A minibinder for a plant-specific TIGR01615 family protein

The target is a plant-specific domain TIGR01615 family protein from the Paniceae grasses, possibly a single domain of it. The binder has 90 residues. All structures are computed, and every verdict on binding is a prediction from a modeled interface, not a measurement.

Target sequence: MEDDKAIKKAAERIARLLDQGMAGDSFRVRLASDVARAAADMALLRSRSSRSEFQRAVVCRLREQGHDAAVCMTSWRGKQDVSAGRYEYIDVVSMVTGKQATTPGERYIVDLGFTAEFAVARPTAAYASVLEALPGVLVARPKVVQQVVKVAGKAARRSLKGQGLTVPPWRKKRFVAAKWFAPYRRTMGDTAGHHAPVVASGDATMCRTVGFVHACS

Starting design: MDEDEEEEEEIIKSLLDIVAEGAGVDKETLLELLREFVDLDDEEFAEEIKSWRSKDPNDKEDYLARDLLAHFRNNGDGDAVPILKRILKK

Predicted starting complex, target first:
Amino acid sequence: MEDDKAIKKAAERIARLLDQGMAGDSFRVRLASDVARAAADMALLRSRSSRSEFQRAVVCRLREQGHDAAVCMTSWRGKQDVSAGRYEYIDVVSMVTGKQATTPGERYIVDLGFTAEFAVARPTAAYASVLEALPGVLVARPKVVQQVVKVAGKAARRSLKGQGLTVPPWRKKRFVAAKWFAPYRRTMGDTAGHHAPVVASGDATMCRTVGFVHACS
Amino acid sequence: MDEDEEEEEEIIKSLLDIVAEGAGVDKETLLELLREFVDLDDEEFAEEIKSWRSKDPNDKEDYLARDLLAHFRNNGDGDAVPILKRILKK
């Protein structure tokens, strides 16, 4: 009962965070439209291919439209209280063109299956409201994503605990955050195995996994 | 020699132990549930989740088996699923 109220407030806070992140950002609005169109154009591939292949196809489409888009690959090693894992999402760096050649572009996180990362097998009605507040296709600045991930992840753990269920390793705070905020490598288009320098706020380690980012085309 | 697969297999075995211990569930029951679902394709698994056959909303082993399999199927494009299948067979 008390957990249900807190979880419903989390849904309201997620909606506010997303609305505030959209305010006055015309580039984000255009990017979201372009992402939605690219995902729709590739819809048949979604059902016939891996998530990784679908993401790369969408990135290729976004690049054809002039976006500095890439698949970002995170990985981290297991620690005492955090299981090893990996994740892939898309980012787009807005292009600042003009006579001031050194102005940094704004970075946007794009996730084509964002809500699914918070899905549980048996959501309560209260937690279902959190899932409904999350976008299936996320386009947002990293700080907004960080706040949404924190609120949604906490709501998931609260919902599981309220049902007397254990919070498994992949739903713990640091594991969930690592998906989008561990150090990452950006793909450089169609080059398999190519890595951009790692962009990090701290040390992350590659989880021992098979498979590399596939080139589009 | 598949050294990467052997390491990943040991990581997954360790994860299964950690999960069962941390949840306070019977490991053999968890493994039996995993064996029941591991061979389902994506469509069958999604339908199994929707139709959930457990009658006990507090069935920790059933919840955990389903959530663990969903995690493995989504993580790394499901690369861990073949390894899990091998672990679950004798």

The starting design sits mainly on its fourth helix. There, D67, L68 and H71 surround target W170; D67 also forms a salt bridge with target R171, H71 reaches target F175, and Y63 lies against target L160 and L165. From binder helix 1, V19 meets target P169 and W170, and A23 meets target T166. Binder W52 rests on target R122, while binder D77 hydrogen-bonds to target S50 and S52.

Mutant 1. With A to N at position 23, predicted binding is preserved. This helix 1 residue already leans on target T166, and the new amide adds hydrogen bonds to that threonine as the binder shifts. They may only repay the cost of shedding water. The mutation is not kept.

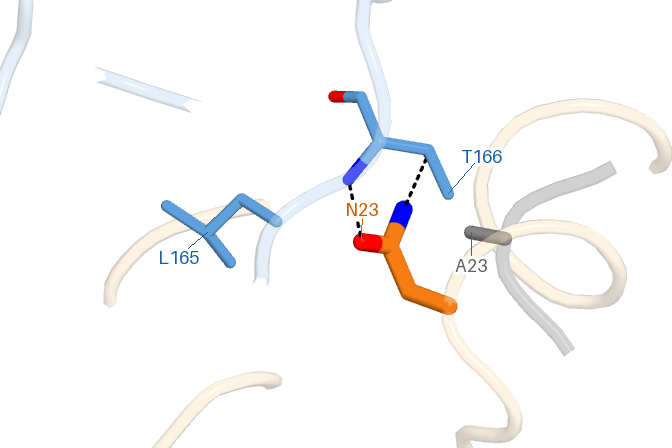
A to N at position 23 near target L165 and T166, with the old side chain gray, the new one orange and target residues blue. Here and below, any dashes link polar atoms that lie close in one sampled model; only those that persist from model to model count as bonds in the text.

Mutant 2. With P to S at position 57, engagement with the target likely intensifies. The loop proline only grazes target R122, whereas serine hydrogen-bonds to it through the backbone. The binder resettles, its K55 bonding to target R122 and its R53 to target A121. Removing the proline ring plausibly frees the loop to align its backbone. This becomes the best design so far.

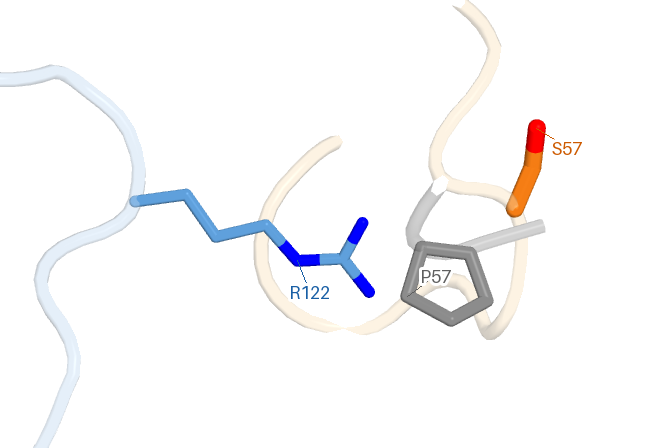
P to S at position 57, with target R122.

Mutant 3. For A to G at position 23, predicted binding is steady. The alanine now just brushes target T166, and glycine lets go, while contacts with target A84, A116 and W170 appear elsewhere. The methyl group seems to contribute little. Alanine stays.

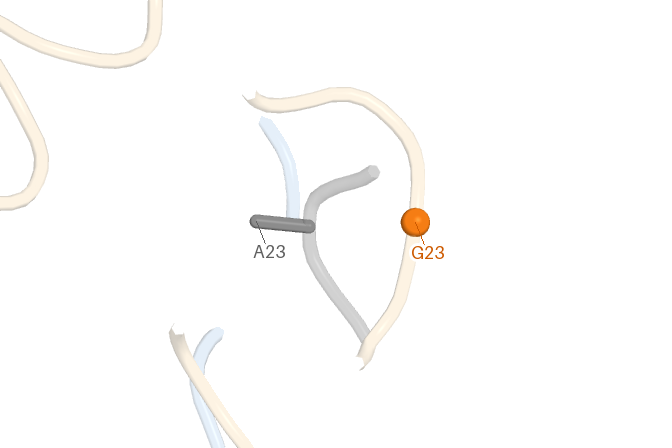
A to G at position 23, the old binder laid onto the new pose, with no target residue near enough to draw.

Mutant 4. The predicted outcome of K to V at position 55 is a loss. Both residues make the same backbone hydrogen bond to target R122, so the contacts do not explain it. Branched valine may suit the loop's shape less well. Lysine stays.

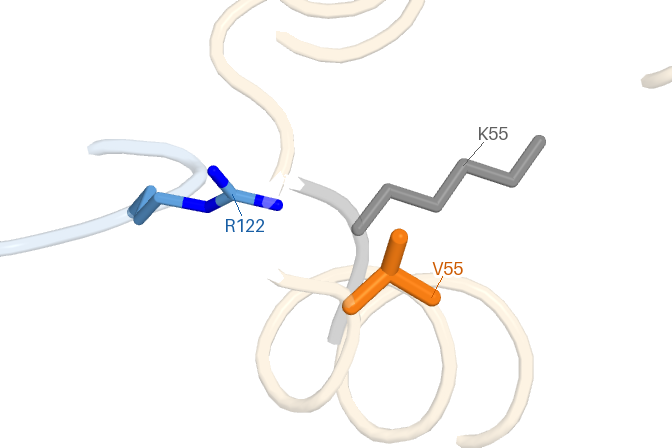
K to V at position 55, with target R122.

Mutant 5. Under L to A at position 15, A to V at 23 and I to V at 49, predicted binding is severely impaired. Binder L15 covers target P169, I49 meets target A121, and A23 skims target T166; the mutant has no reliable placement. Shortening two hydrophobic contacts may be responsible, but no mutation is isolated. All are dropped.

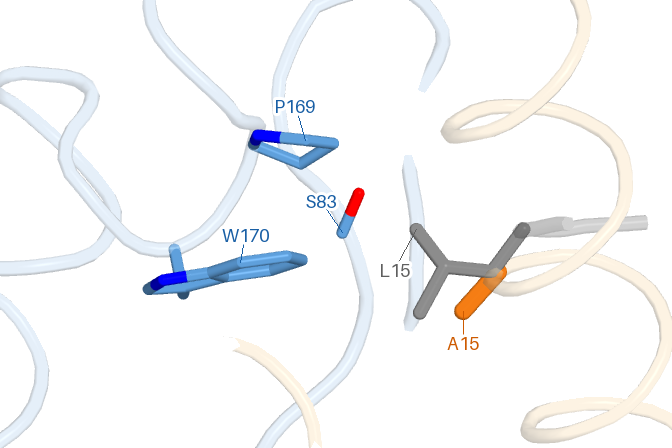
L to A at position 15, with target S83, P169 and W170.

Mutant 6. With I to M at position 18, engagement likely strengthens. Isoleucine has no lasting hold on the target, but methionine extends from helix 1 onto target P169. Its longer, flexible chain probably fits the nonpolar proline ring better. The binder also moves, and its N74 hydrogen-bonds to target E117. The mutation is carried forward.

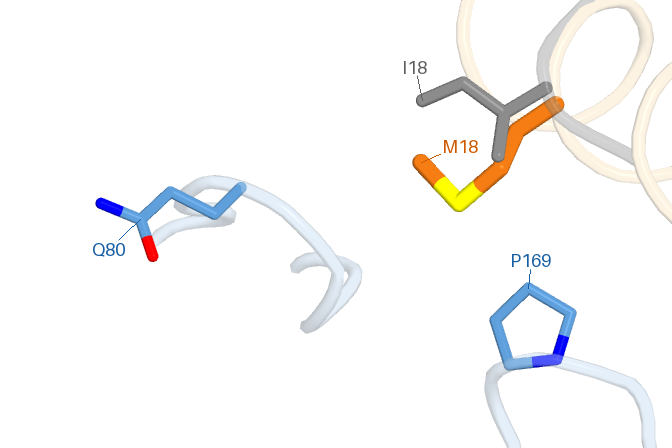
I to M at position 18, with target Q80 and P169.

Mutant 7. For D to N at position 56, predicted binding is about level. The loop aspartate makes no stable contact, and asparagine only grazes target R122. Binder M18 gains target S83, while binder W52 loses a backbone bond to target R122. The charge appears unimportant here, and aspartate stays.

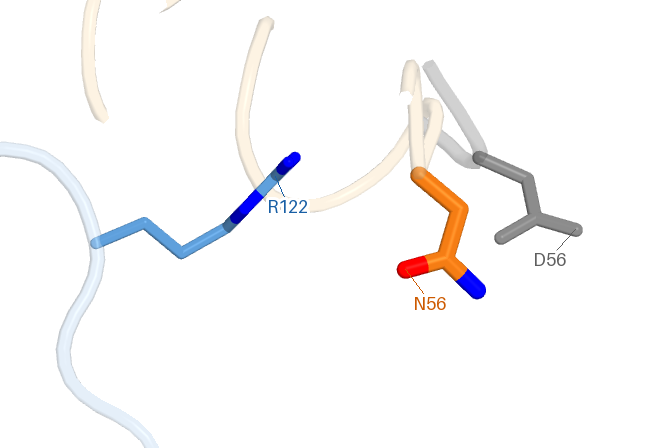
D to N at position 56, with target R122.

Mutant 8. The predicted outcome of H to Y at position 71 is a large loss. From helix 4, histidine touches both target W170 and F175; tyrosine keeps only W170. Hydrogen bonds from binder N74 and D77 also disappear. The larger ring may fit this aromatic site poorly and disturb its neighbors. Histidine stays.

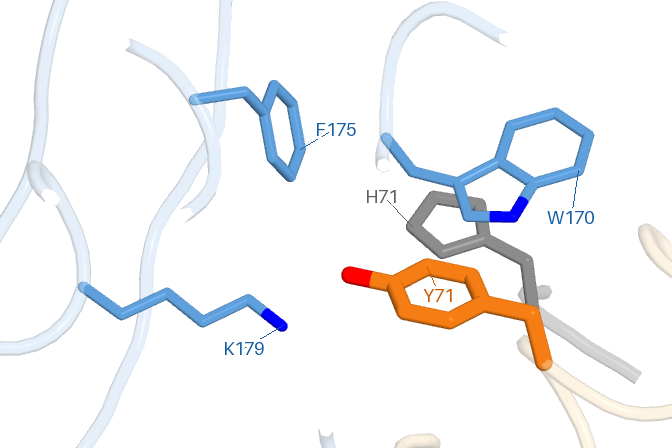
H to Y at position 71, with target W170, F175 and K179.

Mutant 9. Under N to Y at position 75, predicted binding is sharply impaired. The helix 4 asparagine lightly touches target R86, and with tyrosine no convincing complex emerges. So faint a contact cannot explain this alone; perhaps the ring has no room. The mutation is discarded.

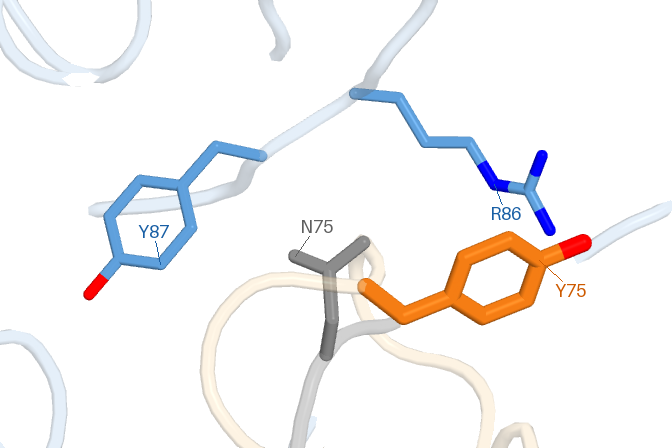
N to Y at position 75, laid onto the earlier design's pose, with target R86 and Y87.

Mutant 10. With A to L at position 70, engagement likely intensifies. Alanine falls short of the target, while leucine reaches from helix 4 to target A119 and V120. Binder L15 and D67 gain contacts with target W170, and binder N74 trades target E117 for A116. Covering this nonpolar patch seems to outweigh the polar links lost by binder D77 and D79. This is now the best design so far.

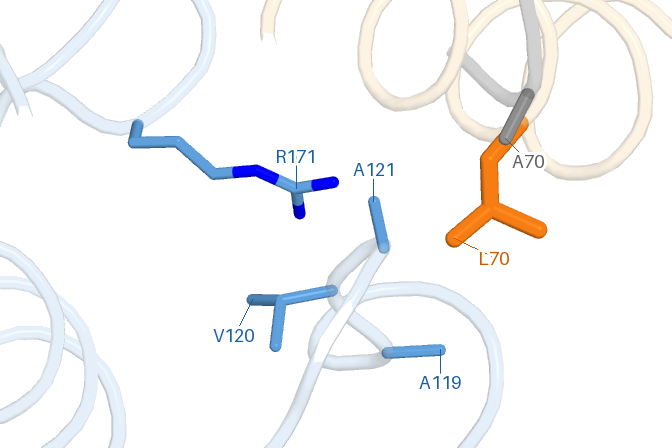
A to L at position 70, with target A119, V120, A121 and R171.

Mutant 11. For H to Y at position 71, now alongside binder L70, predicted binding is lower. This time tyrosine retains both target W170 and F175, and binder M18 gains target V82. Lost contact with F175 therefore cannot explain both results; histidine's smaller size or its polarity may suit the site better. It stays.

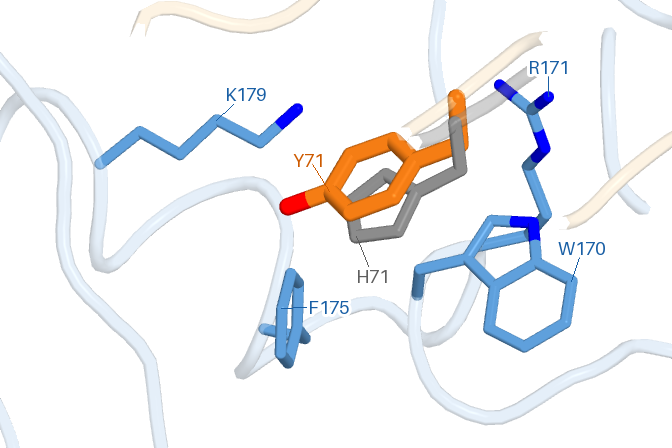
H to Y at position 71, with target W170, R171, F175 and K179.

Mutant 12. The predicted outcome of E to R at position 8, L to N at 68 and L to A at 70 is a large loss, with no dependable binding mode. Binder E8 pairs with target R86, so arginine puts like charges together. The other mutations remove leucines from target W170 and from target A119 and V120. Earlier designs dock with alanine at 70, so that reversion is unlikely to be the whole cause. None is kept.

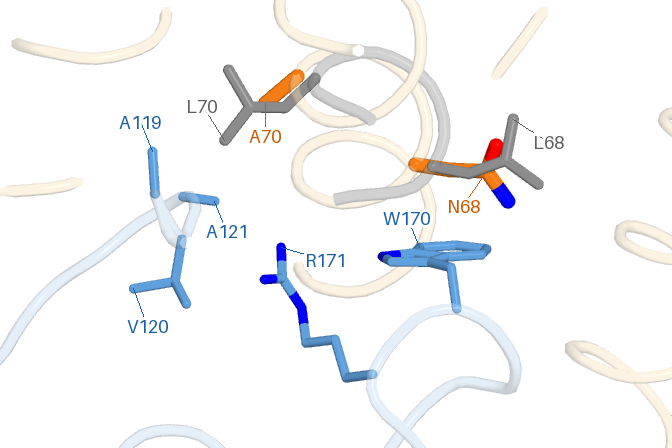
L to A at position 70 and L to N at 68, with target A119, V120, A121, W170 and R171.

Mutant 13. Under D to Y at position 67, N to L at 74 and D to T at 77, predicted binding is badly impaired. Binder D67 hydrogen-bonds to target A121 and W170 and pairs with target R171; binder N74 bonds to target R51 and A116; binder D77 has no regular partner. The mutant cannot be placed with confidence. Losing the polar side chains at 67 and 74 is a plausible cause, though the effects cannot be separated. All are dropped.

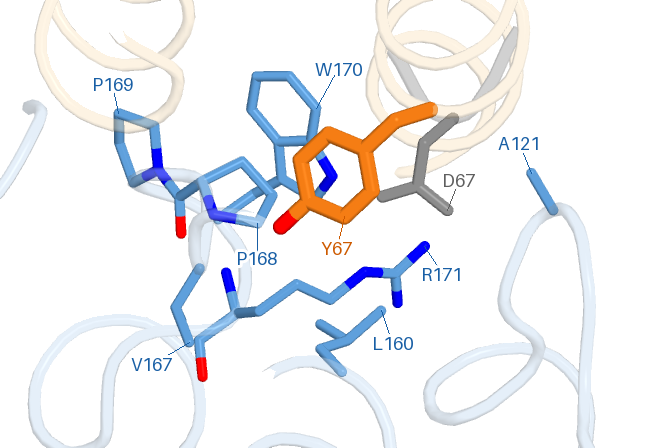
D to Y at position 67, laid onto the earlier design's pose, with target residues including A121, W170 and R171.

Mutant 14. With D to Q at position 77, engagement likely remains steady. Glutamine reaches from its loop to target R86, where aspartate has no lasting contact, but binder R53 stops resting against target R122. The changes may cancel. Aspartate stays.

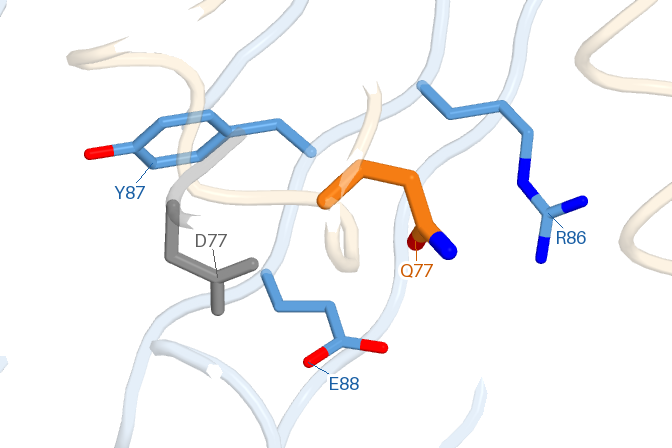
D to Q at position 77 near target R86, Y87 and E88, the old binder laid onto the new pose.

Mutant 15. For D to E at position 4, W to Y at 52 and G to P at 78, predicted binding is higher. The longer glutamate on helix 1 gains a salt bridge to target R86, as does binder D77. On helix 3, tyrosine keeps tryptophan's contact with target A121 and R122 but loses its backbone bond. The loop proline newly brushes target S50. Charge pairing may help, but no single mutation can be credited. All three are carried forward.

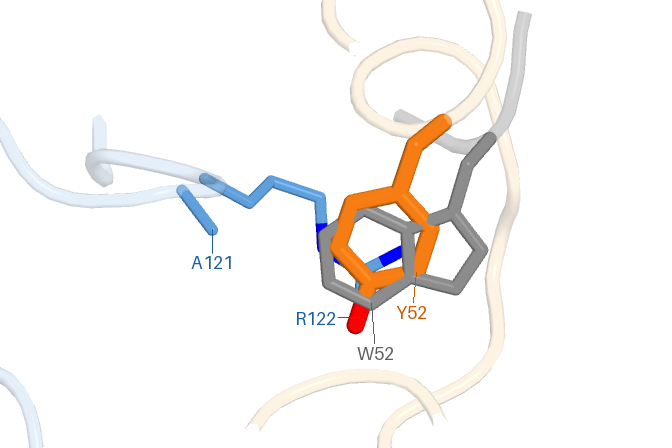
W to Y at position 52, with target A121 and R122.

Mutant 16. The predicted outcome of D to P at position 67 is a severe loss, leaving no trustworthy complex. Proline cannot reproduce aspartate's bonds to target A121, W170 and R171, and it may also distort helix 4. Together with mutant 13, this suggests that the aspartate is an anchor. It stays.

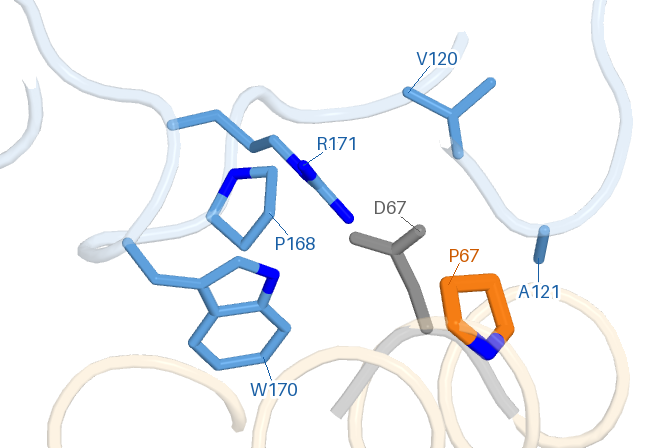
D to P at position 67, laid onto the earlier design's pose, with target residues including A121, W170 and R171.

Mutant 17. Under R to Q at position 53, D to N at 56 and N to S at 75, predicted binding is preserved. Glutamine keeps arginine's contacts with target A121, R122 and P123, losing the bond to target V120. Position 56 still grazes target R122. Serine gives up target Y87 for faint contact with target R51 and E117. These modest polar exchanges seem tolerated together, but are not kept.

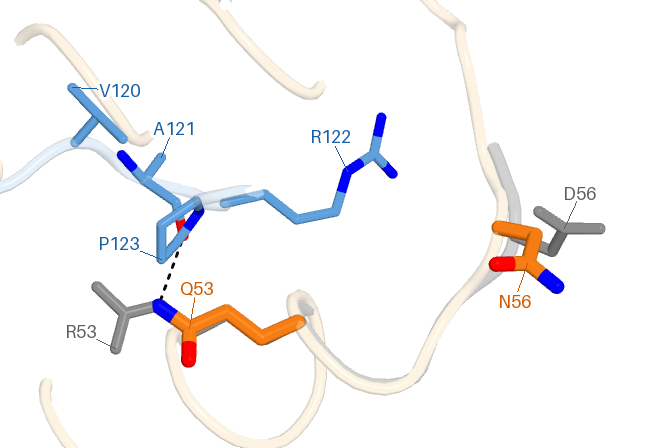
R to Q at position 53 and D to N at 56, with target V120, A121, R122 and P123.

The best design overall is mutant 15, which differs from the start by E4, M18, Y52, S57, L70 and P78. It is predicted to bind far better than the starting design, with a confidently modeled interface.

Final design: MDEEEEEEEEIIKSLLDMVAEGAGVDKETLLELLREFVDLDDEEFAEEIKSYRSKDSNDKEDYLARDLLLHFRNNGDPDAVPILKRILKK

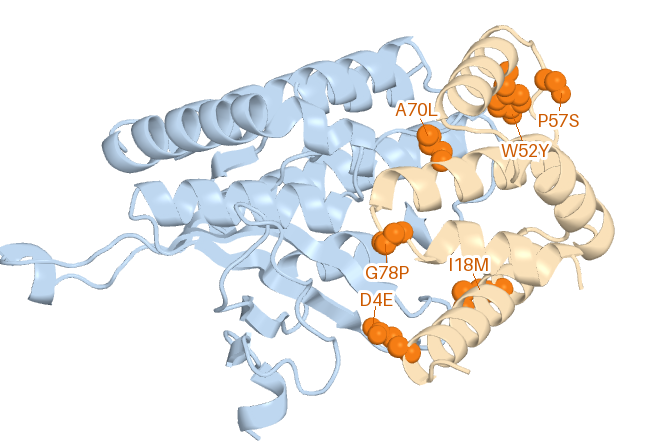
The whole final complex, with the target pale blue, the binder pale orange and side chains that differ from the start as orange spheres.

For this target, the predictions favor hydrophobic cover over its P169 and W170, supplied by binder L15, M18, V19 and L68, and a leucine at position 70 to reach its A119 and V120. Within that cover, they favor aspartate at 67, bonded to target A121, W170 and R171, and histidine at 71 against target W170 and F175. Target R122 is best met by a loop offering backbone hydrogen bonds, with K55 and S57, beside an aromatic residue at 52. Acidic residues at binder positions 4, 8, 77 and 79 complement target R86, though their individual worth is unproven. Positions 23, 56 and 77 tolerate some variation. The predictions disfavor tyrosine at 71 or 75, valine at 55 and proline at 67, as well as combined mutations that strip away hydrophobic cover or the polar anchors of helix 4.